# Mutating a minibinder against Haliotis bolA-like protein 3

## The starting design and how it sat

The starting design was a 64-residue minibinder that lay edge to edge with a strand of its target, bolA-like protein 3 isoform X1 from Haliotis. All structures and binding changes described here were predicted by computation, not observed in experiments.

Target sequence: MIRSFLTKRPVIWRFAVSSHPRCCLNTEAPPELTRGEKNLIDALRVKFPGSTSVQVADISGGCGAMYQISIEASEFTGKSTLQQQRMVYKALSEEIKEMHGLQIKTKPSNSS

Starting binder sequence: QRYIVYEIEKGPGSSRRENIRLFREALDYARSRGDLRMQRMVRRMLRRYRELPAEETWYIIFPQ

Predicted structure:
């Protein structure tokens, strides 16, 4: 079944206009996160203060088009996996306007 | 402006066959719009879906 979501709000009358230089897959050592990865981690830490682990990877070669997110948080306790992942998706409502693909993995944390 | 978002759940209650069908529907939608960049993106995401066994939800986001 197709799941199409019609948002009530127009998503910022602007859509992504690609004006970037071409992304090169030339990351020999990944010593530091990209700016996009860091921004998403910071946003997730704010939205999920009970998070115990937040990992974000740009899987589009640094272009910011596709991300994989892995988050462990106490906020996920007692929720189904789909509910947890939808919580993450909704928490990033502003950030997803500039991306085209998102993979979300979640796990409840055991911190008490 | 309207968004079309495909939500594809990979988990214990999901069907791999049905999920691949949803990826193909998203690809067909990209083709109907003439969007070559999204076609490449959806194909890349489908490849990752087939190769990665983790329980994840995948979002394919078509801005207008």
């Amino acid at each position: 079944m197709i799941r199409s979501f019609l948002t009530k709000r127009p998503v910022i009358w602007r859509f992504a206009v690609s004006s970037h230089p071409r992304c090169c897959l030339n990351t020999e050592a990944p010593p530091e996160l990209t700016r996009g990865e860091k921004n998403l981690i910071d946003a997730l830490r704010v939205k999920f203060p009970g998070s115990t682990s937040v990992q974000v990877a740009d899987i589009s070669g640094g272009c910011g088009a596709m991300y994989q997110i892995s988050i462990e948080a106490s906020e996920f306790t007692g929720k189904s996996t789909l509910q947890q992942q939808r919580m993450v998706y909704k928490a990033l409502s502003e950030e997803i306007k500039e991306m085209h693909g998102l993979q979300i993995k979640t796990k409840p944390s055991n911190s008490s | 402006q309207r968004y079309i978002v495909y939500e594809i759940e990979k988990g214990p209650g999901s069907s791999r066959r049905e999920n691949i069908r949803l990826f193909r529907e998203a690809l067909d939608y990209a083709r109907s719009r003439g969007d070559l960049r999204m076609q490449r993106m959806v194909r890349r995401m489908l490849r990752r879906y087939r190769e990665l066994p983790a329980e994840e939800t995948w979002y394919i986001i078509f801005p207008q």

In the binder's second strand, T57, Y59 and I61 formed backbone hydrogen bonds with target I104, L102 and H100, respectively. The first strand set V5, E7 and E9 against Y89, R86 and L82 of a target helix. From the binder's second helix, M38 touched target H100, while M41 and M45 met target M66.

Each variant was ranked against the best design so far, called the reference, which at first was the starting design.

## Trial 1: E18→W, R21→W and I60→Q

Together, E18→W, R21→W and I60→Q gave much lower predicted affinity. Binder E18 and R21, in the first helix, had made no lasting contact with the target, and I60, in the second strand, had only grazed target H100. The variant could not be placed reliably on the target. The old contacts did not explain so large a loss, and no single mutation could be blamed.

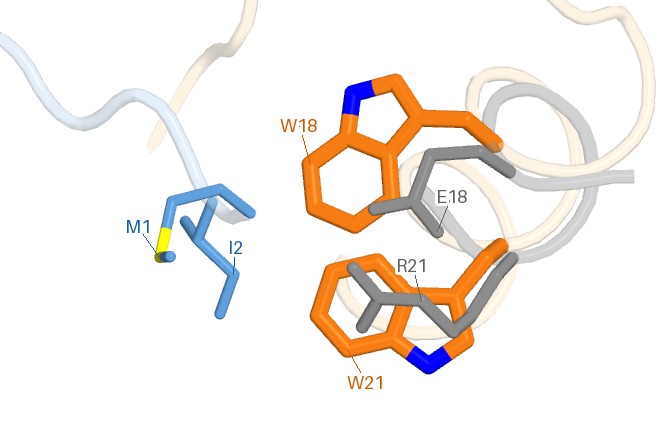
E18→W and R21→W laid onto the reference pose near target M1 and I2, with old side chains gray, new ones orange and target residues blue. In every panel, a dashed line is a polar contact in that particular model; some don't hold up in repeat predictions, and the text doesn't count them.

## Trial 2: E25→R

E25→R left predicted affinity about the same and was not kept. The binder shifted on the target, but neither glutamate nor arginine at this first-helix position made a persistent contact, which probably explained why reversing the charge mattered so little.

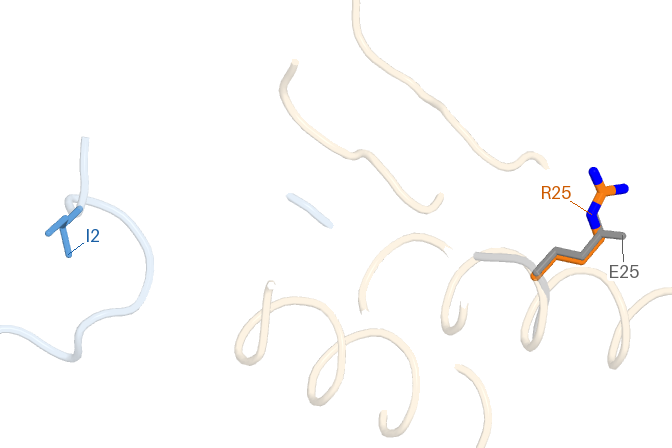
E25→R, shown with target I2.

## Trial 3: I61→Y

I61→Y was expected to hurt binding severely. In the reference, this second-strand isoleucine nestled against target I96, M99 and H100 while its backbone paired with H100. No dependable bound arrangement emerged with tyrosine. Its long, hydroxyl-tipped ring may have fitted poorly in a largely nonpolar site that accommodated a compact, branched side chain.

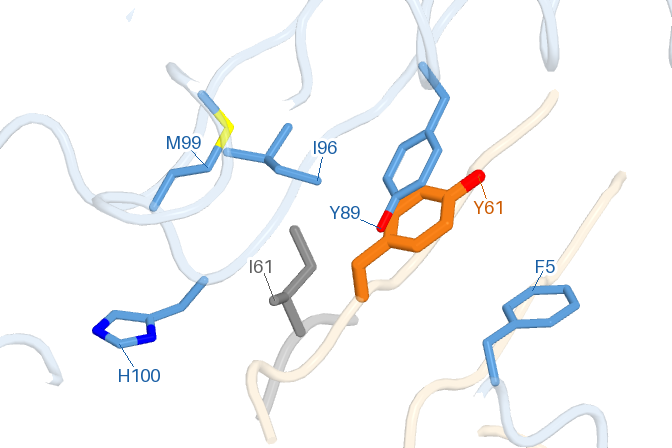
I61→Y laid onto the reference pose, with target Y89, I96, M99 and H100.

## Trial 4: E55→S, W58→T and I61→H

Predicted affinity was far lower with E55→S, W58→T and I61→H. Binder E55, in a loop, had brushed target T81, Q85 and K105. In the following strand, W58 had rested on target Q103, and I61 had occupied the site by target I96 and M99. The variant's placement was uncertain. Making both strand residues more polar plausibly weakened their packing, but this trial could not separate the mutations.

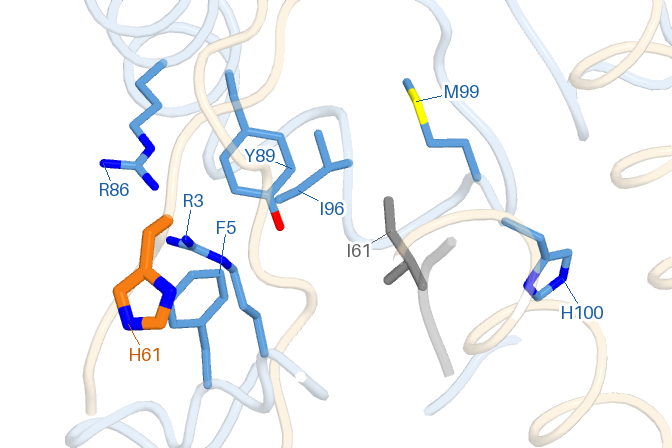
I61→H from the combined variant, laid onto the reference pose near target I96, M99 and H100.

## Trial 5: E55→D

E55→D was expected neither to help nor to hurt. Where the loop glutamate had made only glancing contacts, the shorter aspartate formed a hydrogen bond through its backbone to target Q85, and binder E56 settled against target Q103. These adjustments, with the negative charge preserved, brought no clear advantage, so the reference stood.

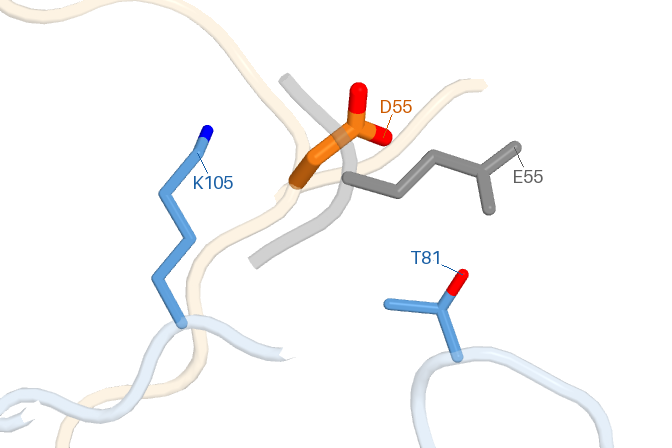
E55→D beside target T81 and K105.

## Trial 6: E7→P

E7→P lowered predicted affinity. The glutamate, in the binder's first strand, had lain against target R86 and formed a salt bridge with it, whereas the variant had no trustworthy bound position. Proline carries no charge and lacks the backbone amide hydrogen used in strand pairing, so the loss could have come from the missing salt bridge, a distorted strand or both.

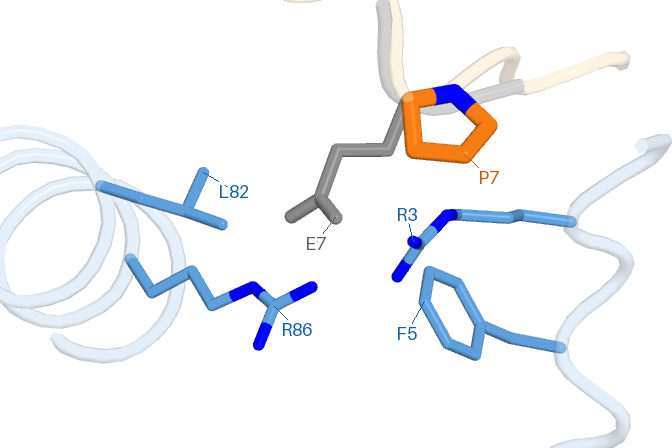
E7→P laid onto the reference pose near target L82 and R86.

## Trial 7: I61→R

With I61→R, predicted affinity fell steeply. Isoleucine's contacts with target I96, M99 and H100 gave way to a complex that could not be modelled with confidence. Arginine is long and charged, and is costly to bury against nonpolar residues. Like tyrosine, it probably mismatched the site in both shape and polarity.

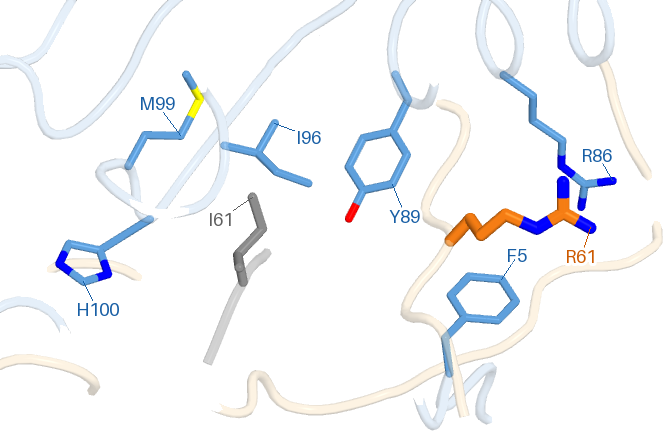
I61→R laid onto the reference pose, with target Y89, I96, M99 and H100.

## Trial 8: R48→F

R48→F made little difference to predicted affinity and was not carried forward. The arginine, in the binder's second helix, had hydrogen-bonded to target Q103, while phenylalanine leaned on target I59 instead. As the binder shifted, its R44 bonded to the backbone of target I59, W58 touched that same residue, and E56 met target Q103. The new contacts may have roughly offset the lost hydrogen bond.

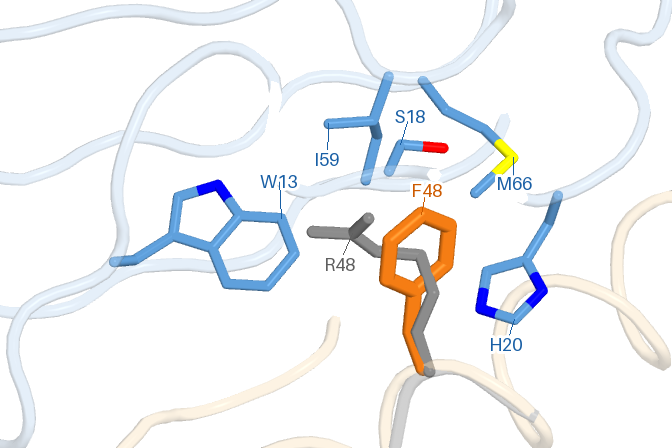
R48→F with the old binder laid onto the new pose, near target I59 and M66.

## Trial 9: Y59→A

Y59→A was expected to hurt binding. The tyrosine, central to the binder's second strand, had lain against target Y89 and I104 while its backbone paired with target L102. The alanine variant found no well-defined position. Alanine can still make backbone hydrogen bonds, so the result suggested that the large side chain, spanning the target's helix and strand, mattered in its own right.

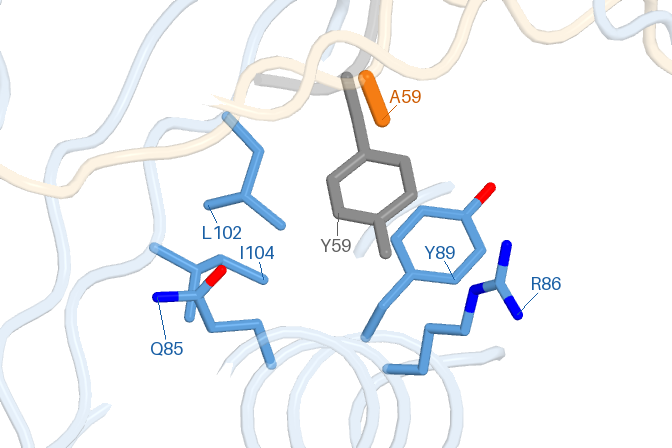
Y59→A laid onto the reference pose among target Y89, L102 and I104.

## Trial 10: V5→H

Predicted affinity was essentially unchanged by V5→H. This first-strand position kept its contact with target Y89, and histidine added a hydrogen bond to it. Elsewhere, binder Y3, E56 and W58 gained contacts with target I96, Q103 and I59, respectively. A new hydrogen bond often just replaces one to water, which may have limited the benefit. Valine stayed in the reference.

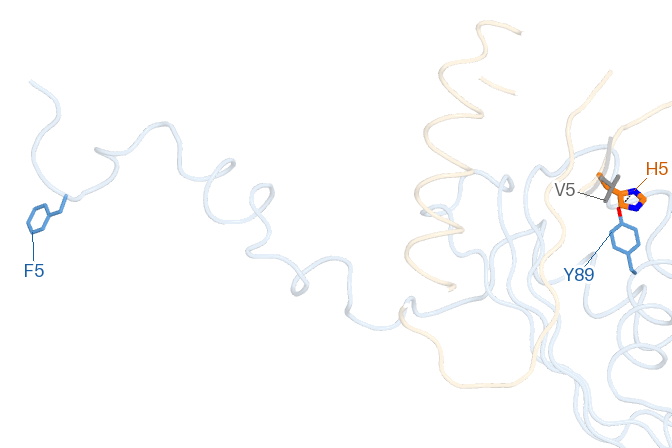
V5→H beside target F5 and Y89.

## Trial 11: I61→H

On its own, I61→H gave lower predicted affinity. The binder again lacked a reliable placement once isoleucine was taken from the site formed by target I96, M99 and H100. Histidine, tyrosine and arginine are all more polar than isoleucine and differently shaped, so the site appeared to prefer a compact aliphatic group. The loss was milder than in trial 4, suggesting that E55→S, W58→T or both had added to the damage there.

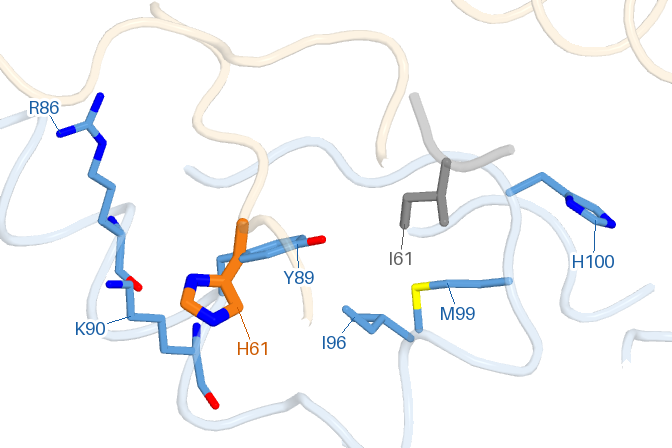
I61→H laid onto the reference pose, with target Y89, I96, M99 and H100.

## Trial 12: W58→F

W58→F gave much higher predicted affinity, and the variant became the reference. Both rings at this second-strand position rested on target Q103, but the binder shifted. In its second helix, R44 gained a hydrogen bond to the backbone of target I59, and R48 pressed against target Q103.

The smaller ring may have let the helix seat more favorably while keeping an aromatic face on Q103. However, the R44 bond had also appeared in trial 8 without a net benefit, so the contacts only partly explained the size of the gain.

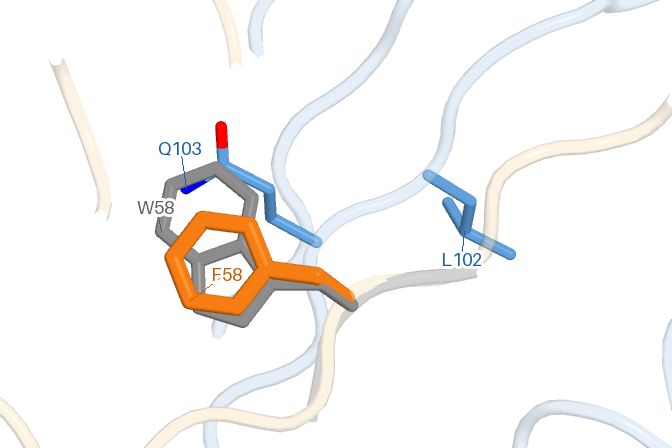
W58→F beside target L102 and Q103.

## Trial 13: M41→V

M41→V was expected to help, and it joined F58 in the new reference. In the pose adopted after trial 12, this second-helix methionine had touched target A65 and H100. With valine the binder moved again, bringing the position against target M66 and H100, while binder M45 gained contacts with target L102 and Q103. A shorter nonpolar side chain plausibly let the helix fit more closely over the target's strands.

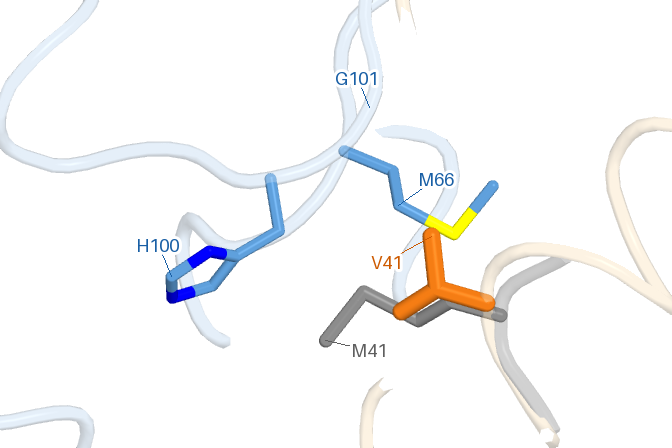
M41→V with the old binder laid onto the new pose, near target M66, H100 and G101.

## Trial 14: R2→K, V5→K and Y59→R

The combination of R2→K, V5→K and Y59→R was expected to hurt greatly. Binder R2, in a loop, had no regular partner on the target, but V5 and Y59 had both touched target Y89, and Y59 had also covered target I104. No convincing complex was obtained for the variant. Replacing the tyrosine with a charged side chain was a likely contributor, given trial 9, although its share could not be isolated.

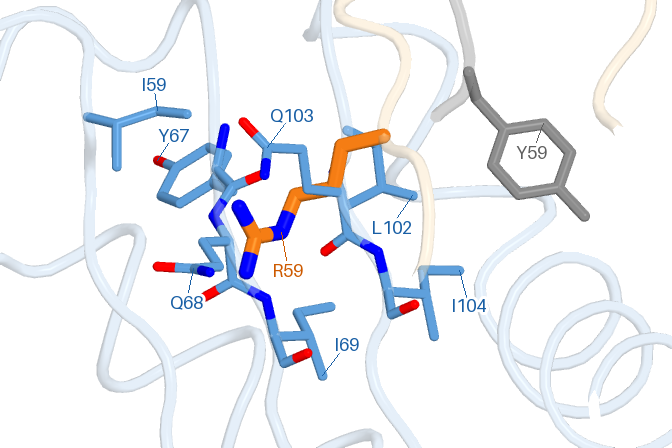
Y59→R laid onto the reference pose near target L102, Q103 and I104.

## Trial 15: E56→Q

Predicted affinity held about level with E56→Q, and the reference was retained. At the start of the binder's second strand, glutamate had hydrogen-bonded to target Q68 and Q103 and touched I104 and K105. Glutamine, similar in size but neutral, kept only the Q103 bond and the K105 contact. The charge and the other contacts therefore seemed dispensable.

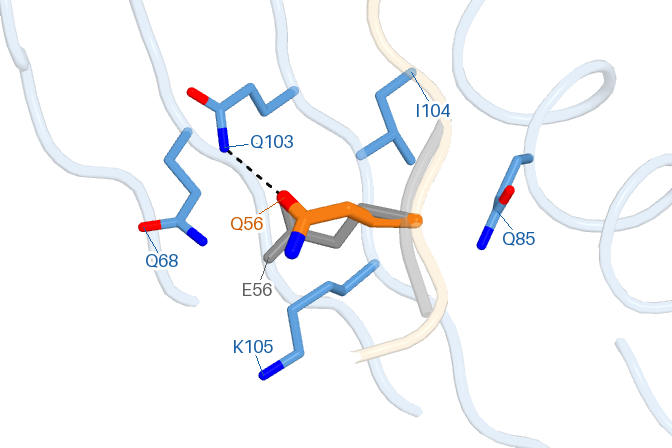
E56→Q among target Q68, Q103, I104 and K105.

## Trial 16: E9→S, A54→E and E56→Q

Predicted affinity was higher with E9→S, A54→E and E56→Q, and all three were carried forward. In the first strand, serine only skimmed target L82, where glutamate had lain against it. In the loop, A54 had made no lasting contact, but E54 reached target K105. Binder Q56 behaved as in trial 15, and E55 exchanged its backbone hydrogen bond to target Q85 for a hydrogen bond to target T81.

Since E56→Q alone had been neutral, the gain probably involved one or both of the other mutations. An acidic side chain near the positive K105 offered a plausible explanation, but A54→E was never tested alone.

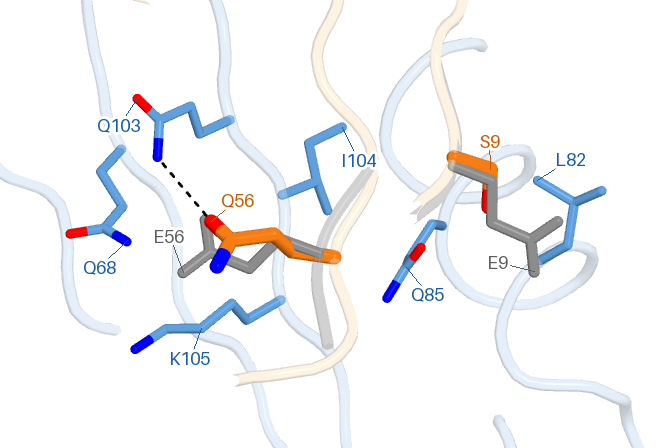
E56→Q and E9→S, with target Q68, L82, Q103 and K105.

## The final design

The best design came from trial 16 and carried E9→S, M41→V, A54→E, E56→Q and W58→F. Its predicted affinity was far higher than that of the starting design, and its interface was modelled with confidence.

Final binder sequence: QRYIVYEISKGPGSSRRENIRLFREALDYARSRGDLRMQRVVRRMLRRYRELPEEQTFYIIFPQ

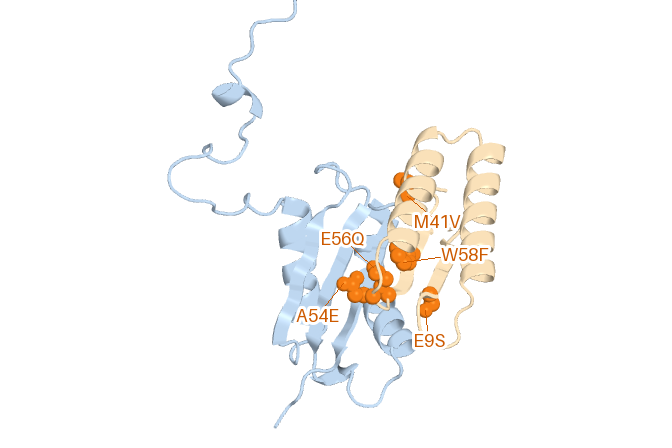
The whole final complex, with the target pale blue, the binder pale orange and side chains that differ from the start as orange spheres.

## What this target wanted from a binder

The predictions favored a binder strand paired with the target's H100 to I104 edge through T57, Y59 and I61. Along it, they favored a compact aliphatic side chain at 61 against target I96 and M99, an aromatic ring at 59 against target Y89 and I104, and phenylalanine over tryptophan at 58. Binder T57 also hydrogen-bonded to target Q85, and either glutamate or glutamine served at 56.

In the binder's second helix, the preferred arrangement placed the small, nonpolar V41 and the longer M45 over target M66, with R44 and R48 supplying hydrogen bonds, although phenylalanine was tolerated at 48. Acidic binder residues met basic target residues, E7 at R86 and, with less certain benefit, E54 at K105.

The predictions argued against polar or charged bulk at binder position 61, removal of the ring at 59, and proline at 7. Extra contacts alone did not ensure higher predicted affinity, and both single mutations that raised it made an interface side chain smaller while keeping it nonpolar.